Biochemist: The target is UPF0125 protein SAMN02745664_10185 from Moraxella cuniculi: MRISVACVTADLQQYYTELDLAVGATIYEALLATGWLDDAKFADFATWCVQNRTNEPNHKAWRVGIFSQKKRLDTPLAEGDRVEIYRPLNIEPMAKRKALSKKSRSERS

The starting nanobody, numbered sequentially, is: QVQLVESGGGLVQAGGSLRLSCAASGSLENILRMGWYRQAPGKQRELVAAILDTGVLAYADSVKGRFTLSRDNAKNTVYLQMNSLKPEDTAVYYCNVGTRGGYWGQGTQVTVSS

Backbone model:
């Protein structure tokens, strides 16, 4: 079963690979096979994967999808599927506002 | 606390074969993945072949049908039989045992001459 896995990291580096997996393999198994989960850039994602193996998608966390549809990590793959890793939304918009309001010496509006 | 012992790399002519082996020892609880990855100069490390804790086999699309991964679970050893080798298979091959912390071998050079 031929599938692909894709991610763009926060530093805009592109990760892409094409895999051949046994029929019935899941999204999580594809992610494991990439070897990316051992890379420091993916440490938070790897932790999230372990914690969310059977959980529903959550828009405030890491997400994975097939053709832009969010999926559970235990979803079986089909021939030609492309697994996409979506990094979390920016979770600090309030923290950024507080930090900007405290920087009186470099005020800009 | 996992130790990896790799063997089997070297220089081979195109169309030839090599067999890699990797034995894992130490604290082997919660192994999620055992297999081989490779890195050519200027490229990212990529999957070659792996077996997951569920028994699922994964190959790079570029090696499917030429390379065969096998395992001896009693010895925690994986073998990679590489047939019909091509110059583009030239890379450093790393044994990997994927746990919560991931363990990598030191790498073995495979060079395929035309």
């Amino acid at each position: 079963m031929r599938i692909s896995v894709a991610c763009v990291t926060a530093d805009l580096q592109q990760y892409y690979t094409e895999l051949d997996l046994a029929v019935g393999a899941t999204i999580y198994e594809a992610l494991l096979a990439t070897g990316w989960l051992d890379d420091a850039k993916f440490a938070d994602f790897a932790t999230w994967c372990v914690q969310n193996r059977t959980n529903e998608p959550n828009h405030k966390a890491w997400r994975v999808g097939i053709f832009s549809q969010k999926k559970r990590l235990d979803t079986p793959l089909a021939e030609g599927d492309r697994v996409e890793i979506y990094r979390p939304l920016n979770i600090e918009p309030m923290a950024k506002r507080k930090a900007l309001s405290k920087k009186s010496r470099s005020e800009r509006s | 606390q996992v130790q990896l012992v790799e063997s089997g790399g070297g220089l081979v002519q195109a169309g030839g074969s090599l067999r890699l082996s990797c034995a894992a020892s130490g604290s082997l609880e919660n192994i999620l993945r055992m297999g081989w990855y490779r890195q050519a100069p200027g490229k990212q490390r990529e999957l070659v072949a792996a077996i997951l804790d569920t028994g699922v086999l994964a190959y790079a699309d570029s090696v499917k049908g030429r390379f065969t991964l096998s395992r001896d679970n009693a010895k925690n050893t994986v073998y990679l039989q590489m047939n019909s080798l091509k110059p583009e298979d030239t890379a450093v091959y790393y044994c990997n045992v994927g746990t919560r912390g991931g363990y990598w071998g030191q790498g073995t050079q495979v060079t395929v001459s035309s």

Structural biologist: The structures are modeled, so every binding effect is a prediction rather than a measurement.

Biochemist: Is mutating the binder's Leu32 to Glu, in CDR1, worth pursuing?

Structural biologist: Yes, it is predicted to bind better and becomes the running best. Leucine packs against the target's own Leu32, whereas glutamate hydrogen-bonds to target Tyr28 and forms a salt bridge with target Arg53. An acid appears to suit those polar neighbors.

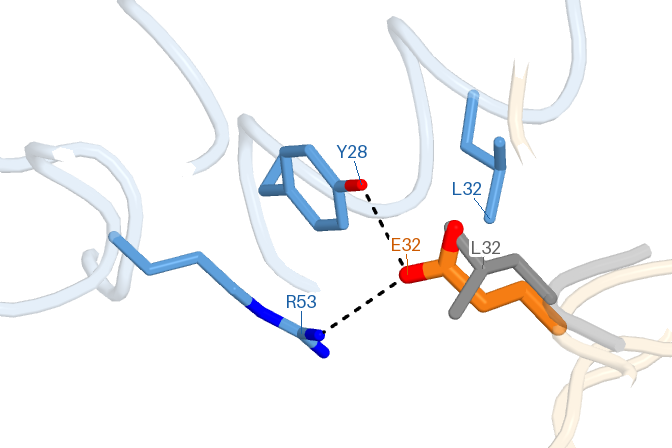
Leu32 to Glu near target Tyr28, Leu32 and Arg53, with the old side chain gray, the new orange and the target blue. These views use one predicted model apiece and draw its polar contacts as dashes; a bond that most other predictions lack is treated as absent in the text.

Biochemist: Would Leu57 to Tyr, in CDR2, beat the running best?

Structural biologist: Probably not; they are predicted to be even. Both residues hydrogen-bond to target Ala22 backbone to backbone, which needs no particular side chain.

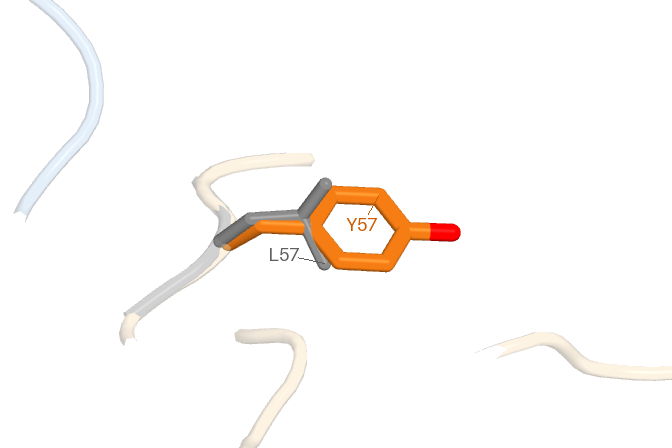
Leu57 to Tyr, with no target residue close enough to draw.

Biochemist: Which binds more tightly, Leu52 to Phe in CDR2 or the running best?

Structural biologist: The running best, by a wide predicted margin. Phenylalanine keeps leucine's packing on target Glu29 and Leu32 and adds Ala33, but the binder's Asp61 loses its backbone hydrogen bond to target Glu18. The larger ring may shift the whole fit.

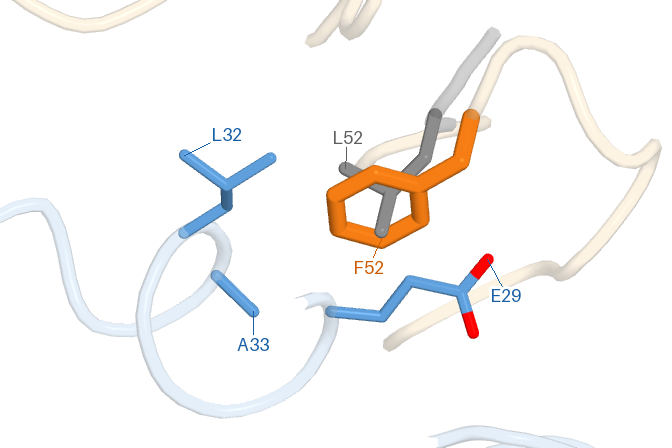
Leu52 to Phe beside target Glu29, Leu32 and Ala33.

Biochemist: Does Ala58 to His in CDR2, with Arg100 to Met in CDR3, make a better binder?

Structural biologist: No, a far poorer one in the prediction, with no reliable placement on the target. Ala58 originally grazes target Asp20, Leu21 and Ala33, while Arg100 rests on target Leu37, Ala46 and Val50. This step cannot separate the two mutations.

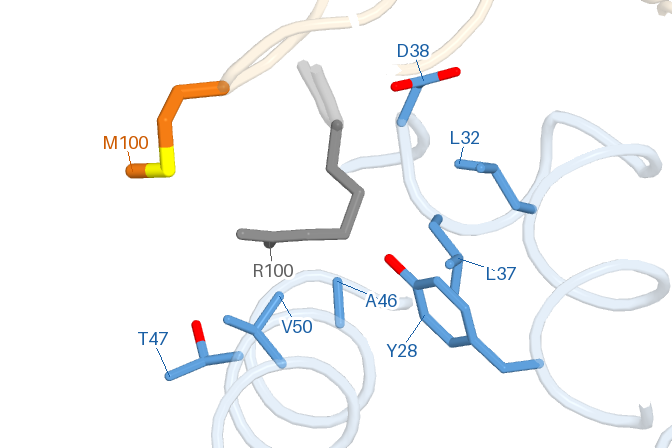
Arg100 to Met, overlaid on the earlier pose, near target Leu37, Ala46 and Val50.

Biochemist: How does binding shift with Arg33 to Tyr in CDR1 plus Gly101 to Ser in CDR3?

Structural biologist: It shifts downward in the model. Tyrosine still packs on target Leu32 but gives up arginine's hydrogen bond to that residue's backbone and its salt bridge with target Asp38. Serine keeps glycine's backbone bond to Asp38, so I suspect the lost arginine, though neither mutation is isolated.

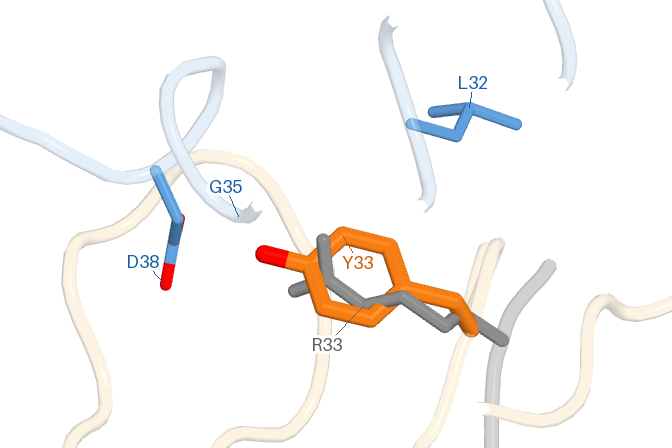
Arg33 to Tyr near target Leu32, Gly35 and Asp38.

Biochemist: Should I expect Arg100 to Leu to boost binding?

Structural biologist: No, expect little change. Leucine keeps target Leu37 and trades Ala46 and Val50 for target Leu32, while the binder's Glu32 loses its bond to target Tyr28. Positive charge seems dispensable on this hydrophobic patch.

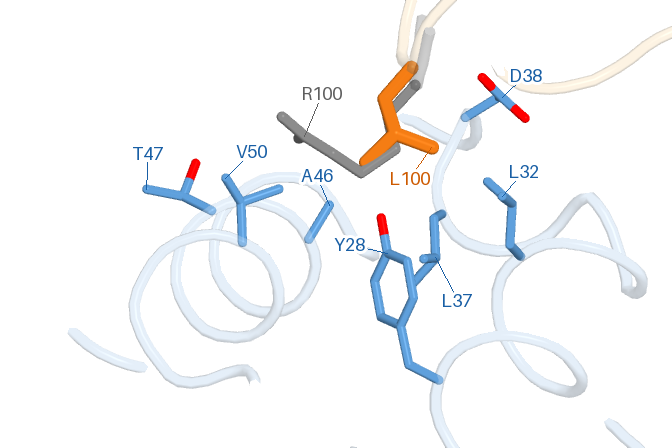
Arg100 to Leu near target Leu32, Leu37, Ala46 and Val50.

Biochemist: Is Ala58 to Ile worth pursuing?

Structural biologist: No, predicted binding is far worse, and no convincing complex emerges. Alanine's light touch on target Asp20, Leu21 and Ala33 probably reflects a tight space, too small for a branched side chain.

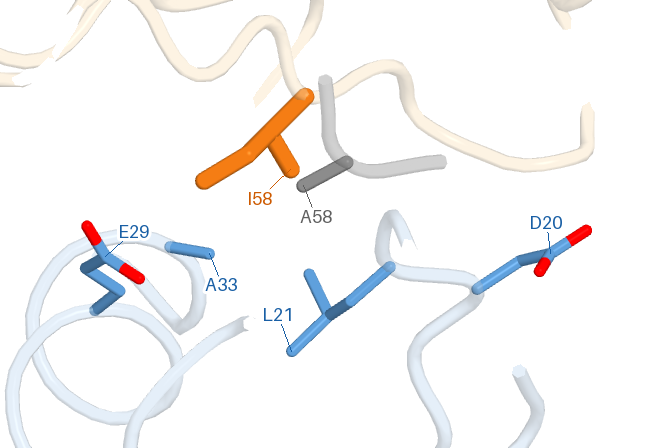
Ala58 to Ile near target Asp20, Leu21, Glu29 and Ala33.

Biochemist: If Arg33 to His were built, would it beat the running best?

Structural biologist: It is predicted to fall short. Histidine hydrogen-bonds to target Asp38, but the salt bridge and both contacts with target Leu32 disappear, as does the binder's Gly101 bond to Asp38. Arginine's reach and charge both seem useful.

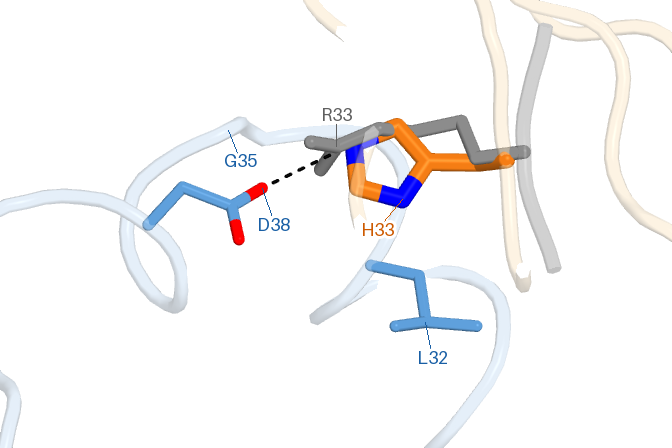
Arg33 to His near target Leu32, Gly35 and Asp38.

Biochemist: Compare Glu32 to Arg with the running best: which binds more tightly?

Structural biologist: The running best, the model says. Arginine retains the hydrogen bond to target Tyr28 but loses the salt bridge, putting a like charge near target Arg53. That suggests glutamate's advantage lies in its negative charge.

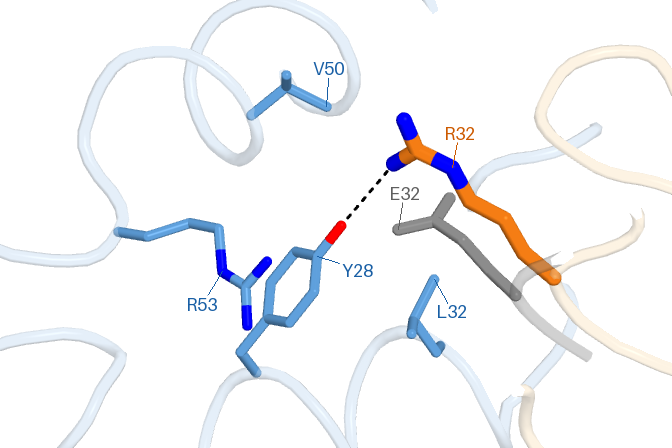
Glu32 to Arg near target Tyr28 and Arg53.

Biochemist: Is Val56 to Tyr in CDR2, with Gly101 to Glu, a better binder?

Structural biologist: No, it is predicted to be poorer. Tyrosine extends valine's packing on target Glu29 to Ala22, Gly24 and Ala25, but position 101 loses its backbone bond to target Asp38. Repulsion between Glu101 and Asp38 is plausible, although either mutation could be responsible.

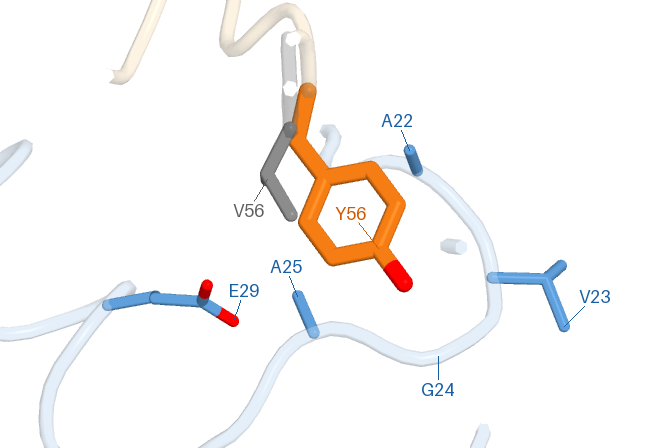
Val56 to Tyr near target Ala22, Gly24, Ala25 and Glu29.

Biochemist: How does binding shift when Val56 to Tyr accompanies Leu52 to Arg?

Structural biologist: Sharply downward in the prediction, with no dependable docking. Both original residues pack on target Glu29, and Leu52 also on target Leu32. Disturbing that patch may be costly, but this pair cannot show which mutation matters.

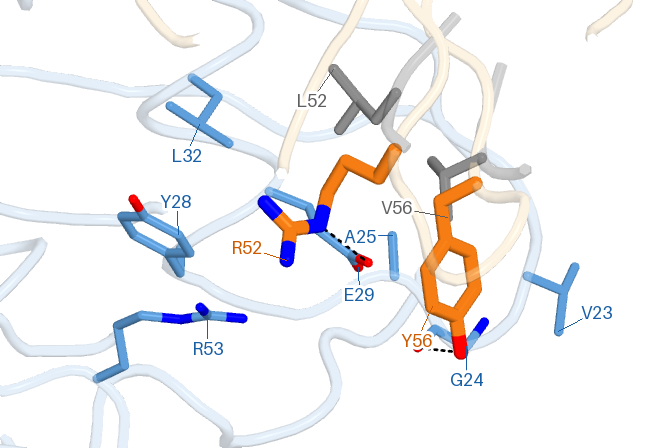
Val56 to Tyr and Leu52 to Arg near target Ala25, Glu29 and Leu32.

Biochemist: Should I expect a boost from Thr54 to Arg with Ala58 to Asn, both in CDR2?

Structural biologist: No, expect a steep decline; the model cannot place this binder with confidence. Thr54 originally hydrogen-bonds to target Glu29. Enlarging Ala58 could be enough to explain the result, as with isoleucine, so arginine's own effect stays unknown.

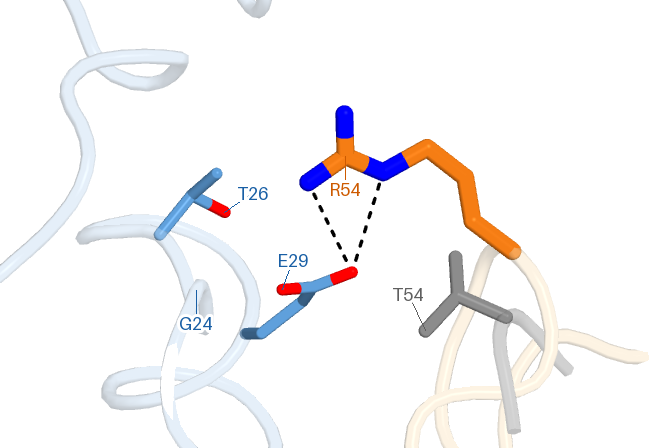
Thr54 to Arg near target Gly24, Thr26 and Glu29.

Biochemist: Is Arg100 to Ser with Gly101 to Leu worth pursuing?

Structural biologist: No, it is predicted to bind worse. Serine only skims target Leu37, Asp38 and Ala46, in place of arginine's packing, and leucine lacks glycine's backbone bond to Asp38. Either loss could contribute.

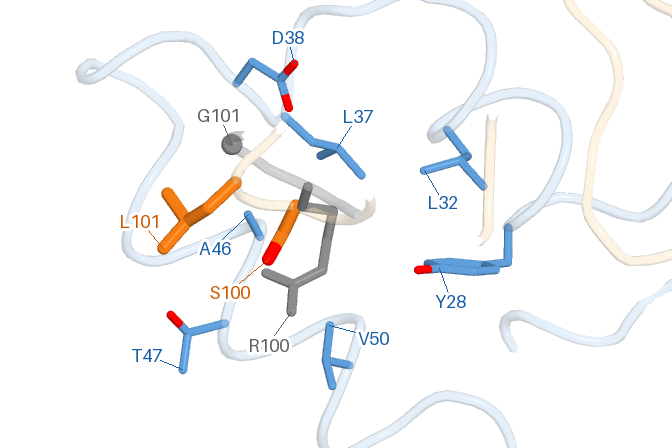
Arg100 to Ser and Gly101 to Leu near target Leu37, Asp38, Ala46 and Val50.

Biochemist: Would Leu52 to Arg alone beat the running best?

Structural biologist: It is predicted to fall far short, with no trustworthy binding position. This mutation therefore suffices to explain the earlier result with Tyr56. Taken with phenylalanine, it suggests that the space against target Glu29 and Leu32 needs a leucine-sized hydrophobic group, despite the nearby acid.

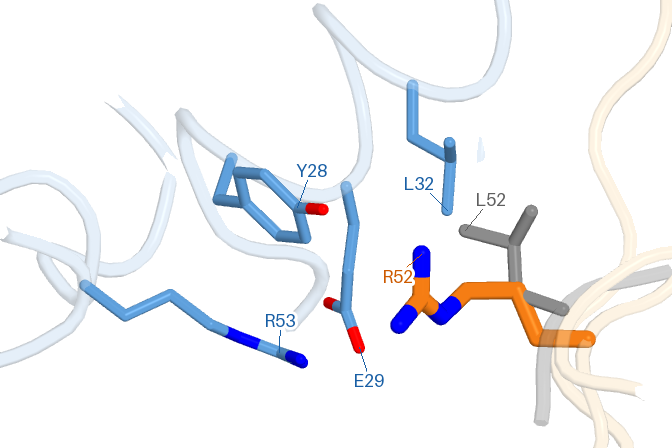
Leu52 to Arg, overlaid on the earlier pose, near target Glu29 and Leu32.

Biochemist: Which binds more tightly, the running best or Arg100 to Tyr with Gly102 to Lys, both in CDR3?

Structural biologist: The variant, by prediction, so both mutations join Glu32 in the running best. Tyrosine keeps the packing on target Leu37, Ala46 and Val50, adding a hydrogen bond to target Tyr28 and one from its backbone to target Asp38. The binder's Thr99 also gains packing on target Leu32. Lysine, like glycine, only brushes Asp38. The contacts point to tyrosine, but lysine's charge may help, and neither is isolated.

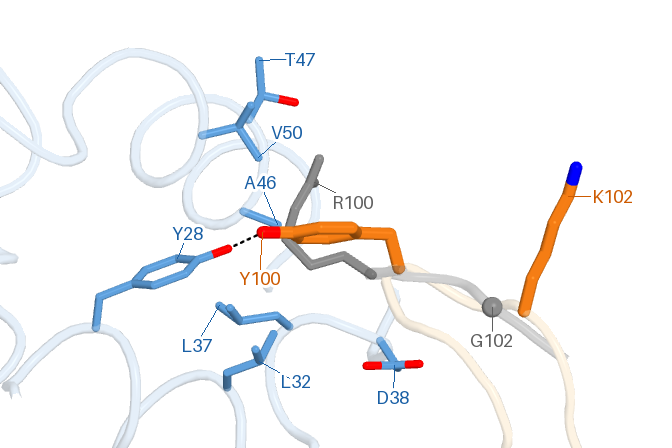
Arg100 to Tyr and Gly102 to Lys near target Tyr28, Leu37, Asp38, Ala46 and Val50.

Biochemist: Does Tyr59 to Lys, in CDR2, make a better binder?

Structural biologist: No, they are on par in the model, so tyrosine stays. Both bond to target Asp20 through the backbones, and lysine forms no salt bridge with it.

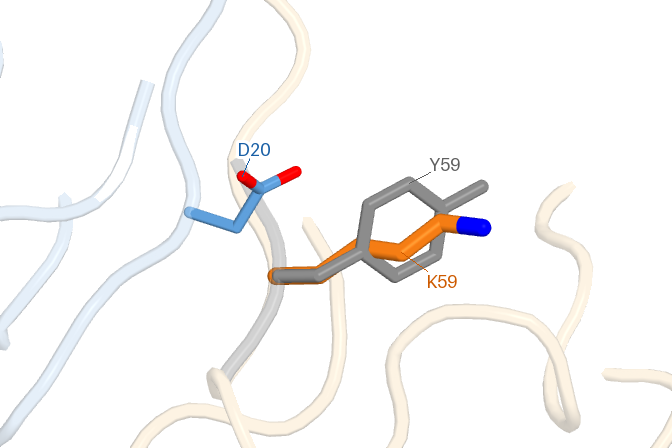
Tyr59 to Lys beside target Asp20.

Biochemist: How does binding shift with Thr99 to Ser and Tyr100 to Ser, in CDR3?

Structural biologist: Far downward, the model predicts. Neither serine holds a stable contact, so Thr99's packing on target Leu32 goes, along with all of Tyr100's packing and hydrogen bonds. Serines are probably too small to cover this surface, though their separate costs are unknown.

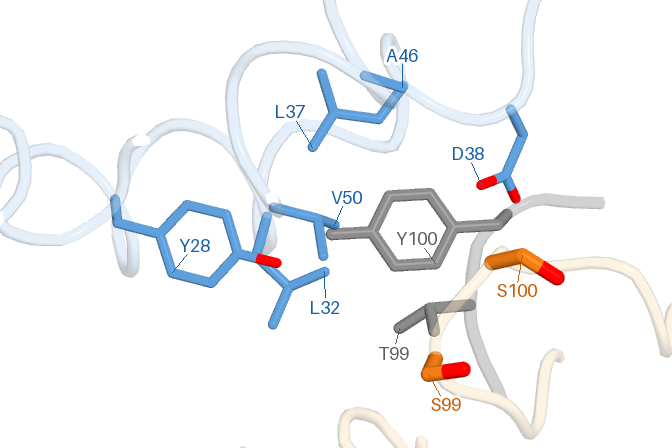
Thr99 to Ser and Tyr100 to Ser near target Tyr28, Leu32, Leu37 and Asp38.

Biochemist: Which design is best overall?

Structural biologist: The one carrying Glu32, Tyr100 and Lys102, predicted to bind far better than the start, with moderate confidence in its interface: QVQLVESGGGLVQAGGSLRLSCAASGSLENIERMGWYRQAPGKQRELVAAILDTGVLAYADSVKGRFTLSRDNAKNTVYLQMNSLKPEDTAVYYCNVGTYGKYWGQGTQVTVSS

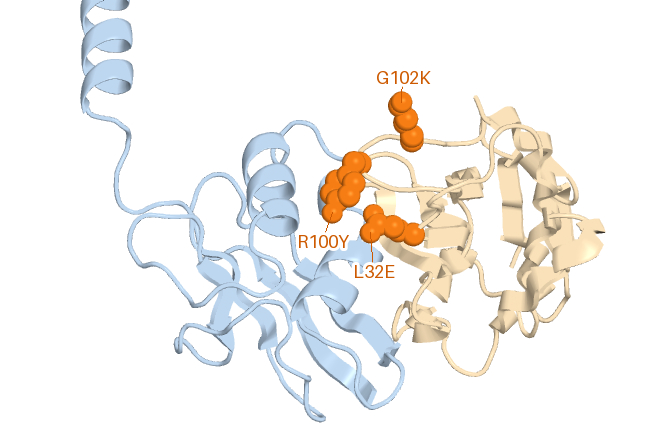
The final complex, with the target pale blue, the binder pale orange and the mutated side chains as orange spheres.

Biochemist: What does this target want from a binder?

Structural biologist: The predictions favor complementary charges: binder Glu32 opposite target Arg53, and binder Arg33 opposite target Asp38. They favor leucine at binder position 52, alanine at 58, and a substantial side chain at 100 covering the hydrophobic patch around target Leu37, with tyrosine, alongside Lys102, faring best.

Binder positions 57 and 59 bond through the backbone and tolerate the replacements tried. The framework contributes too, though untested by mutation: Tyr37 and Leu47 meet target Ala33, Asp61 pairs with target Arg2, Lys64 with target Asp20, and Trp104 bonds to target Asp38.

The predictions argue against enlarging binder positions 52 or 58, replacing Arg33, or putting positive charge at 32. Less certainly, since these come from paired mutations, they disfavor shrinking 99 and 100 or replacing Gly101.